# Antibody variants against a thermonuclease family protein

A histidine sits in a surface loop of this target, a thermonuclease family protein from Alphaproteobacteria, with arginines close by on either side. Both chains of the starting antibody Fv reach toward it.

Target sequence: MASPAAAFELCSSSKRHTCVVDGDTVWIQGEKIRLADIDTPETEARCERERVGAAAAADRLAELLGPGAFEIKRGDPLDGRLVDRHGRTLAVIEIDGVSVGAMLVEEGLARQWTGRRQSWCD

Starting Fv: VH: QVQLQQSGPRLVRPSQTLSLTCAISGDSITNEDAQWSWIRQSPSRGLEWLGRTYYNGRWYNDYAVSVKSRITVNPDTSRNQFTLQLNSVTPEDTALYYCARVDISNLNAYFAYWGQGTLVTVSS VL: QSALTQPASVSGSPGQSITISCTGTSSNIGGYDEISWYQQHPDKAPKVLLYDVSKRASGVSSRFSGSKSGNTASLTISGLQAEDQADYHCSSVAGNTEVVFGGGTKLTVL

Computed backbone of the complex, before any changes:
Amino acid sequence: MASPAAAFELCSSSKRHTCVVDGDTVWIQGEKIRLADIDTPETEARCERERVGAAAAADRLAELLGPGAFEIKRGDPLDGRLVDRHGRTLAVIEIDGVSVGAMLVEEGLARQWTGRRQSWCD
Amino acid sequence: QVQLQQSGPRLVRPSQTLSLTCAISGDSITNEDAQWSWIRQSPSRGLEWLGRTYYNGRWYNDYAVSVKSRITVNPDTSRNQFTLQLNSVTPEDTALYYCARVDISNLNAYFAYWGQGTLVTVSS
Amino acid sequence: QSALTQPASVSGSPGQSITISCTGTSSNIGGYDEISWYQQHPDKAPKVLLYDVSKRASGVSSRFSGSKSGNTASLTISGLQAEDQADYHCSSVAGNTEVVFGGGTKLTVL
């Protein structure tokens, strides 16, 4: 499946069609997608550690998706839910059969999703 | 800037369908950063969230378990409004009904914008 | 009966601080940080004061602060003023899709 020719960028107030929100949230062709298998620090951070981690995770997600050779597997792999409580599409994104989320976890930029969001400020 | 204007009848008889409309100005009902909810308030139950509709690539609905079998919340994109339909009402559905908007762009879950309220009495 | 428990009423004198509690379970307040507080004057719609436990909504005085411990969230109003006399409601996300509210607290300023 071909993705847009333009490289993935971080989202701005004027770009919300295809862009990265943070390390586990991305807009792809007008759909807001949450990577269901991981949790990452958020850009609206509650502490400095979370803020720095959020920037690193978002940048790395943009790099991984930039070549455009990924596959979106919609649905929460644990229970099949299509959307989360914030209205985002739940999905796992893969490159050559390997979860992008798993790559972020291995690089120390994300944690495996455990069923609820955990603080990054402890 | 965002304003929610409610309309609909204020008296409904038992077993009939309660229908209310919430018109949106200053925002679009298809705004993917928003969720559109109905909330009611009564002396016995206080504030009670009933359900919502929202758009992310397609339309979704979520409903409170307590009313799930009787409620429908529908968007109307041509009129930039959304409706509440609550079937088979009883006097326990007498309440002040509000529509409200949540901004979910930063994973928010609070109601920043409220309609003016519509007191609906269910009585024979 | 409300999913979240608040005291029915509290009172205080101008200049004092008061705290309103909101107690739930691990399925709502204990498990989620999407907790908000609303002020409601007579014949008016609720107005959000705090969200995400302790963040103030735009234009809300720093006299309003929030916290949580375990299954209990708290709203503290310092420097109590006459216009603070109102009903106060807490809310929390519950489970996957629901939002729940407390029963409300009437604050009287004496």

All structures and binding effects here are predicted by computer, and none has been measured at the bench. HC and LC mark the antibody's heavy and light chains, and residues without either label, such as that histidine, His86, belong to the target. Numbering runs sequentially along each chain. Each variant is built on the best design so far, called the reference, and compared with it.

Variant 1. Q: Is HC Gly57Val + HC Ile104Thr + HC Leu107Asp tolerated without loss of affinity? A: Yes, and predicted affinity even improves greatly. In CDR-H3, HC Leu107 lies against His86 and Arg88. The aspartate keeps contact with His86 and forms salt bridges with Arg88 and Arg117, which may outweigh its closeness to the acidic Asp22 and Glu42. HC Thr104 turns a faint contact with Lys32 into a hydrogen bond through its own backbone, while HC Val57 in CDR-H2 meets Glu31, where glycine has no steady partner. The credit cannot be divided, and all three substitutions enter the reference.

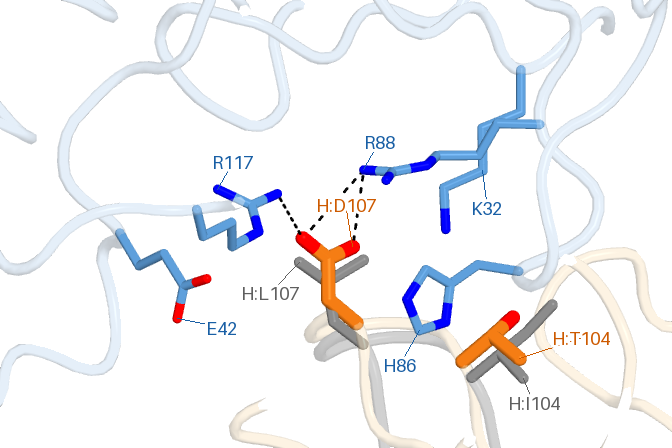
HC Leu107Asp and HC Ile104Thr, with old side chains gray, new ones orange, and target residues Lys32, Glu42, His86, Arg88 and Arg117 blue. These views use one predicted model apiece and draw its polar contacts as dashes; some don't hold up in repeat predictions, and the text doesn't count them.

Variant 2. Q: How would HC Ala109Ile change the interaction with the target? A: It is predicted to strengthen it. The CDR-H3 alanine makes no lasting contact, whereas isoleucine reaches His86, and LC Glu34 regains a hydrogen bond to that histidine lost in variant 1. The larger nonpolar side chain probably fills space beside the ring. This becomes the reference.

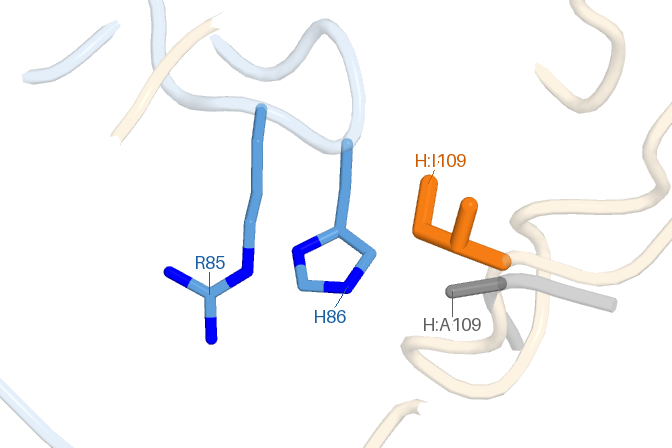
HC Ala109Ile beside target Arg85 and His86.

Variant 3. Q: Any binding benefit from HC Ser105Ala? A: No predicted benefit, and no harm. Serine and alanine both only graze Lys32, so this CDR-H3 hydroxyl seems dispensable. HC Asp107 stops resting against His86, at no evident cost. The reference stays.

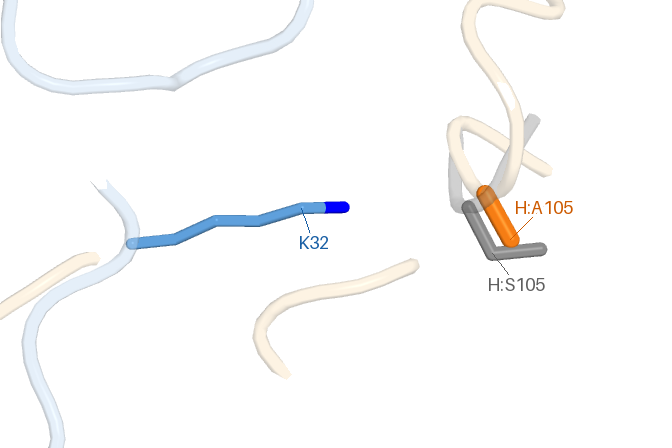
HC Ser105Ala near target Lys32.

Variant 4. Q: What does HC Asn56Tyr do to affinity? A: It lowers predicted affinity sharply. The CDR-H2 asparagine hydrogen-bonds to Thr89 and to the backbones of Lys32 and Gly87. A bulky tyrosine probably cannot reproduce that compact network, although the variant cannot be placed reliably on the target, so its contacts are unknown. The reference keeps asparagine.

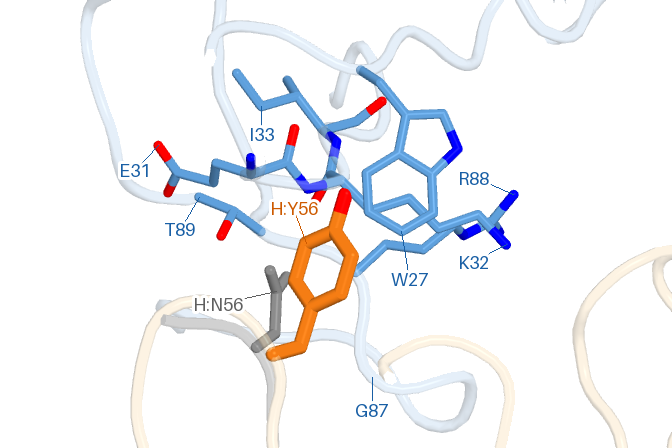
HC Asn56Tyr laid onto the reference's pose, among target residues including Lys32, Gly87 and Thr89.

Variant 5. Q: Is binding stronger or weaker with HC Asn106Gly? A: Neither; it is modelled as about equal. Both residues merely skim Glu44 from CDR-H3, so removing the side chain appears to sacrifice little. The reference is unchanged.

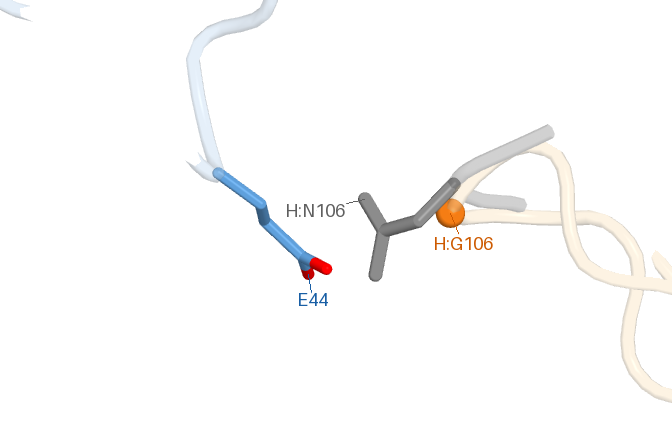
HC Asn106Gly near target Glu44.

Variant 6. Q: Is HC Tyr60Ala + HC Asn106Asp + LC Asp33Leu tolerated? A: No, much of the predicted affinity is lost. Trimming HC Tyr60 removes its contact with Val83, and LC Leu33 in CDR-L1 trades a salt bridge with Arg46 for packing against Arg46, Arg117 and Gln118. HC Asp106 gains hydrogen bonds to Thr43 and the Glu44 backbone, but brings negative charge close to Asp22, Glu42 and Glu44. Any of the three could contribute, and none is kept.

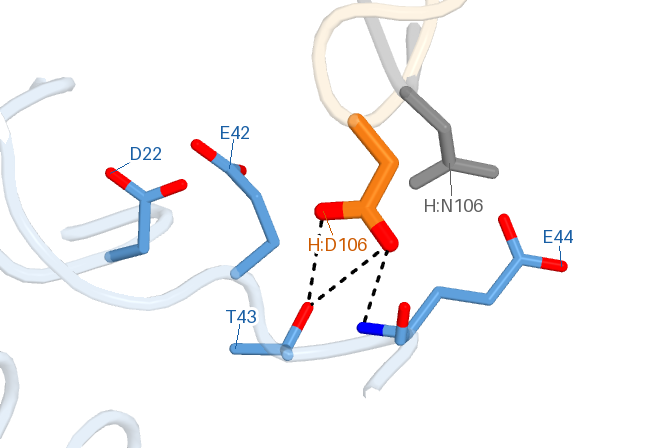
HC Asn106Asp with target Asp22, Glu42, Thr43 and Glu44.

Variant 7. Q: How would HC Glu32Thr + LC Lys55His change the interaction? A: It would strengthen it, according to the prediction. In CDR-H1, threonine leans on Trp27 as glutamate does, but without a charge, and HC Asp33 now touches that ring too. In CDR-L2, LC Lys55 contacts Glu44 but sits near the positive Arg46, while histidine has no steady contact. Relief of repulsion may help, though neither substitution is tested alone. Both join the reference.

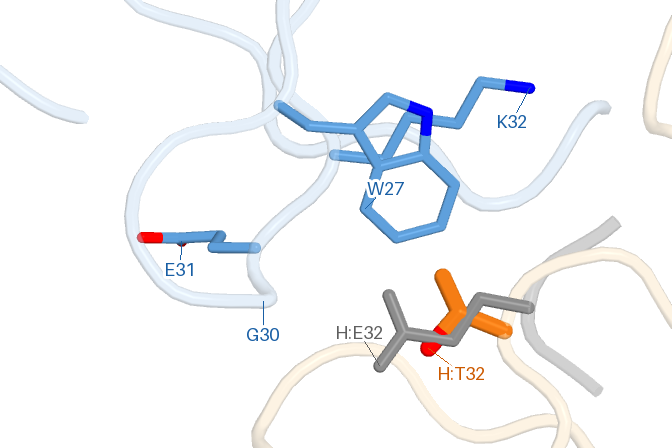
HC Glu32Thr with target Trp27, Gly30, Glu31 and Lys32.

Variant 8. Q: Does HC Ser105Met bring any binding benefit? A: Neither benefit nor harm is expected. Methionine extends toward Arg16 but only brushes it and Lys32. A hydrogen bond from HC Thr104 to the His86 backbone disappears without apparent penalty. Serine stays.

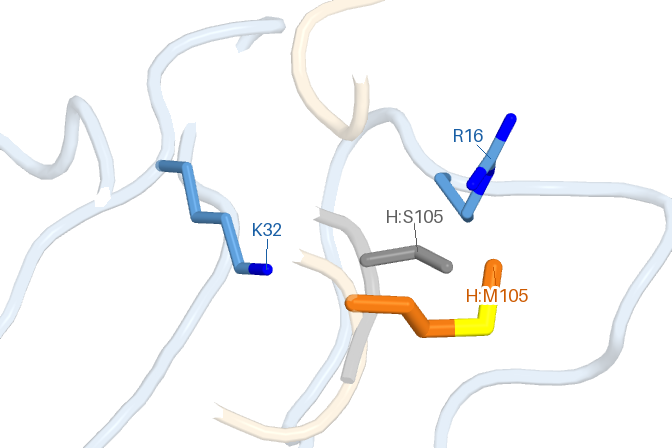
HC Ser105Met near target Arg16 and Lys32.

Variant 9. Q: What does HC Ser105Trp do to affinity? A: Nothing meaningful; computed affinity holds steady. Unlike serine, tryptophan lies against Ser13 and Arg16, and its backbone hydrogen-bonds to Arg16. HC Thr104 meanwhile swaps its bond with His86 for one with Lys32. The contacts do not explain why the added packing earns nothing. The reference stands.

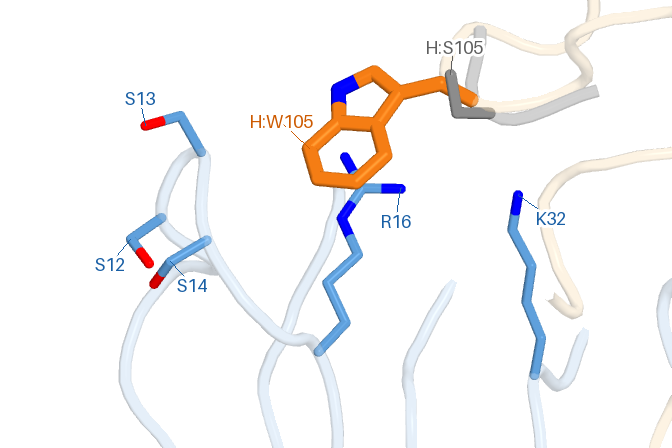
HC Ser105Trp with target residues including Ser13, Arg16 and Lys32.

Variant 10. Q: Which word fits binding with HC Asp33Glu, stronger or weaker? A: Neither; the prediction is about equal. Glutamate preserves this CDR-H1 position's salt bridges with Arg16 and Lys32 and its contact with Trp27, adding some packing against Lys32. Those flexible basic side chains probably accommodate the longer acid. The reference retains aspartate.

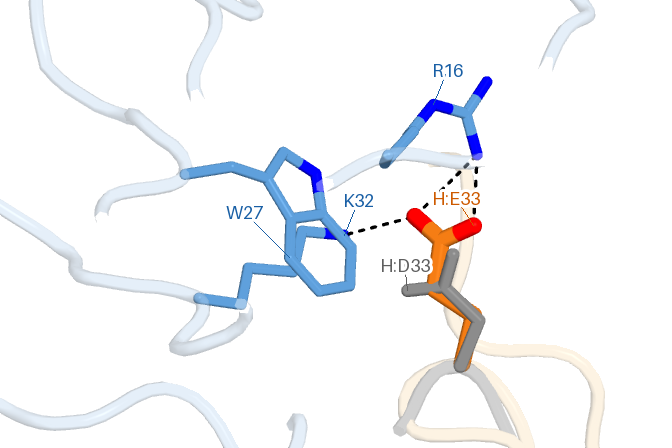
HC Asp33Glu with target Arg16, Trp27 and Lys32.

Variant 11. Q: Is HC Arg58Asn + HC Asp107Pro tolerated? A: Yes, with predicted affinity essentially unchanged. HC Arg58 in CDR-H2 has only a glancing contact with Leu82 to lose. HC Pro107 sits against His86 and Arg88, giving up the Arg88 salt bridge and a backbone hydrogen bond to His86, but also removing a negative charge near Glu42. These effects may cancel. Neither substitution is carried forward.

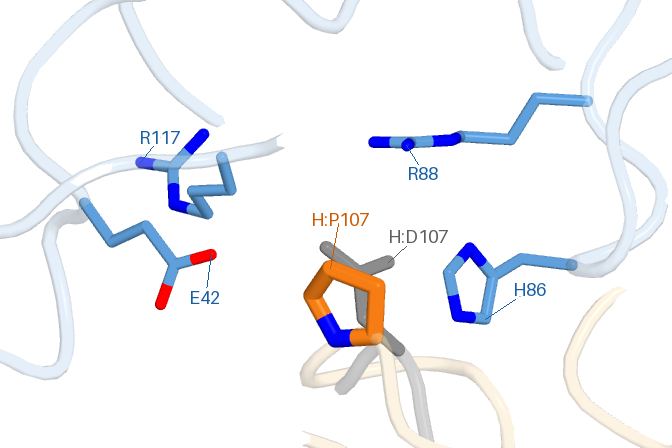
HC Asp107Pro with target Glu42, His86, Arg88 and Arg117.

Variant 12. Q: How would HC Val57Gly + HC Asn108Thr + LC His55Lys change the interaction? A: It is predicted to weaken it. Returning to HC Gly57 removes the Glu31 contact, while the restored LC Lys55 forms a salt bridge with Glu44. HC position 108 hardly reaches His86 with either residue. Lost valine packing is a plausible cause, but it is not isolated. The reference stays.

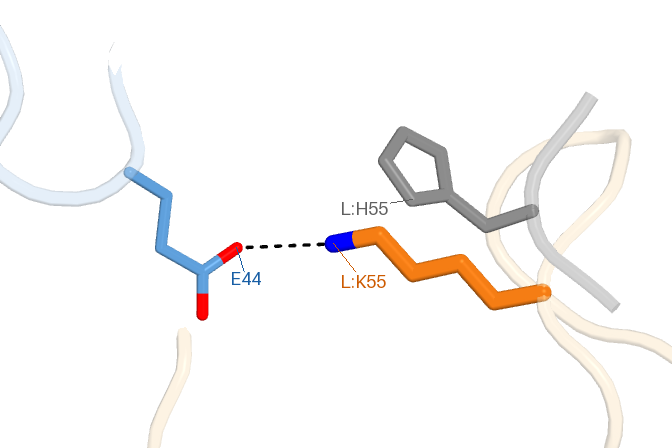
LC His55Lys beside target Glu44.

Variant 13. Q: Any binding benefit from HC Asp33Tyr + LC Asn96Gln? A: None. The pair is a large predicted liability. Tyrosine touches Arg16, Trp27 and Lys32 and hydrogen-bonds to Arg16, but both of the aspartate's salt bridges vanish. In CDR-L3, glutamine keeps the Arg81 contact and adds a hydrogen bond to it, making the lost charge the likelier cause. Neither is adopted.

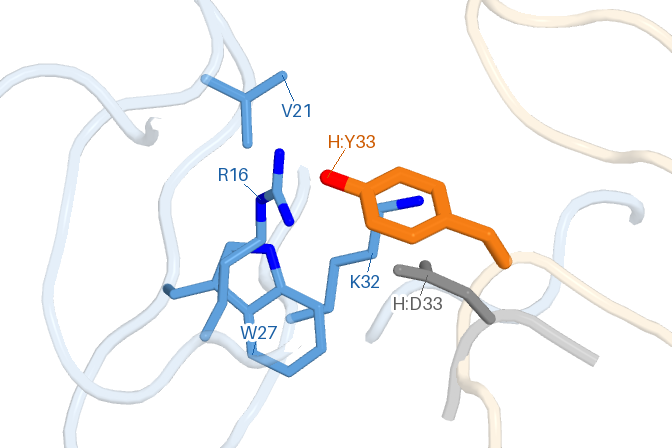
HC Asp33Tyr with target Arg16, Val21, Trp27 and Lys32.

Variant 14. Q: What does HC Ser105Glu do to affinity? A: Predicted affinity stays about level. Glutamate forms a salt bridge with Arg16, where serine only grazes Lys32. As with alanine, methionine and tryptophan, the change matters little, perhaps because this position lies at the rim of the interface. Serine remains.

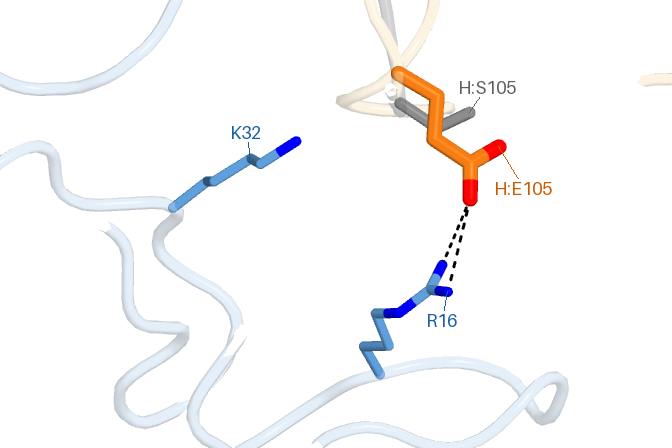
HC Ser105Glu near target Arg16 and Lys32.

Variant 15. Q: Is binding stronger or weaker with HC Asp33Tyr alone? A: Far weaker, by prediction, so this substitution suffices to explain variant 13. Hydrogen bonds to Arg16 and Trp27 apparently cannot replace two salt bridges. The HC Thr104 bond to His86 also goes, but variant 8 loses that harmlessly. Since glutamate is tolerated here, negative charge is probably what counts. The reference is unchanged.

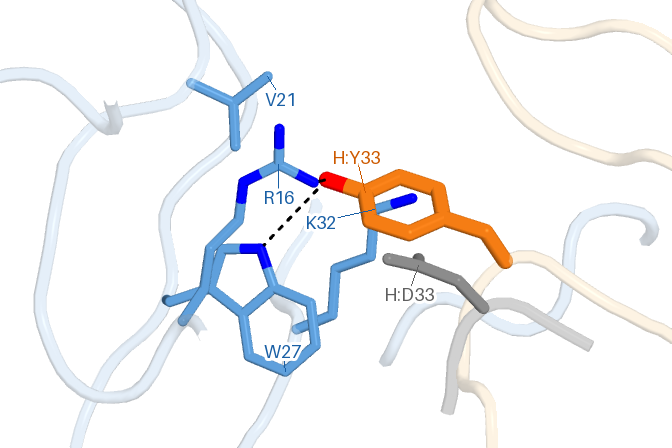
HC Asp33Tyr as a single substitution, with target Arg16, Val21, Trp27 and Lys32.

The best design overall is variant 7, with a confidently modelled interface and far better predicted binding than the start. It carries HC Glu32Thr + HC Gly57Val + HC Ile104Thr + HC Leu107Asp + HC Ala109Ile + LC Lys55His.

Final Fv: VH: QVQLQQSGPRLVRPSQTLSLTCAISGDSITNTDAQWSWIRQSPSRGLEWLGRTYYNVRWYNDYAVSVKSRITVNPDTSRNQFTLQLNSVTPEDTALYYCARVDTSNDNIYFAYWGQGTLVTVSS VL: QSALTQPASVSGSPGQSITISCTGTSSNIGGYDEISWYQQHPDKAPKVLLYDVSHRASGVSSRFSGSKSGNTASLTISGLQAEDQADYHCSSVAGNTEVVFGGGTKLTVL

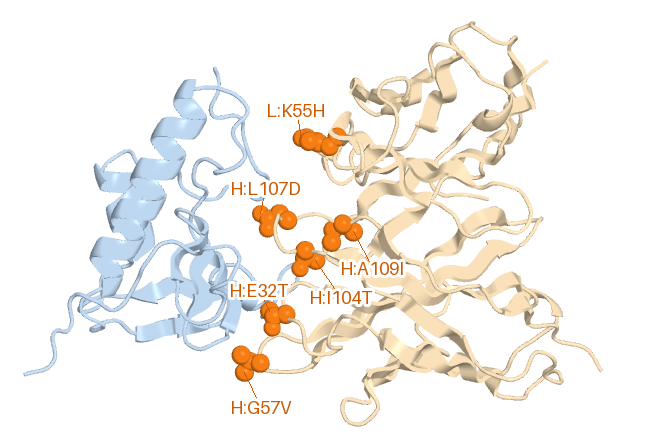
The whole final complex, with the target pale blue, the binder pale orange, and side chains that differ from the start as orange spheres.

Against this target, the predictions favor an acid at HC 33 to pair with Arg16 and Lys32, a compact hydrogen-bonding asparagine at HC 56, and isoleucine over alanine at HC 109 beside His86. HC Thr104, HC Asp107 and LC Glu34 also surround that histidine, with the two acids pairing with Arg88 and Arg85, respectively. Evidence from combined substitutions, which is less certain, supports HC Thr32, HC Val57, HC Tyr60, LC Asp33 and LC His55, and suggests that proline can serve at HC 107. HC 105 accepts varied side chains without predicted gain. The predictions argue against tyrosine at HC 33 or HC 56 and, more tentatively, against an acid at HC 106, which faces the target's own acidic patch.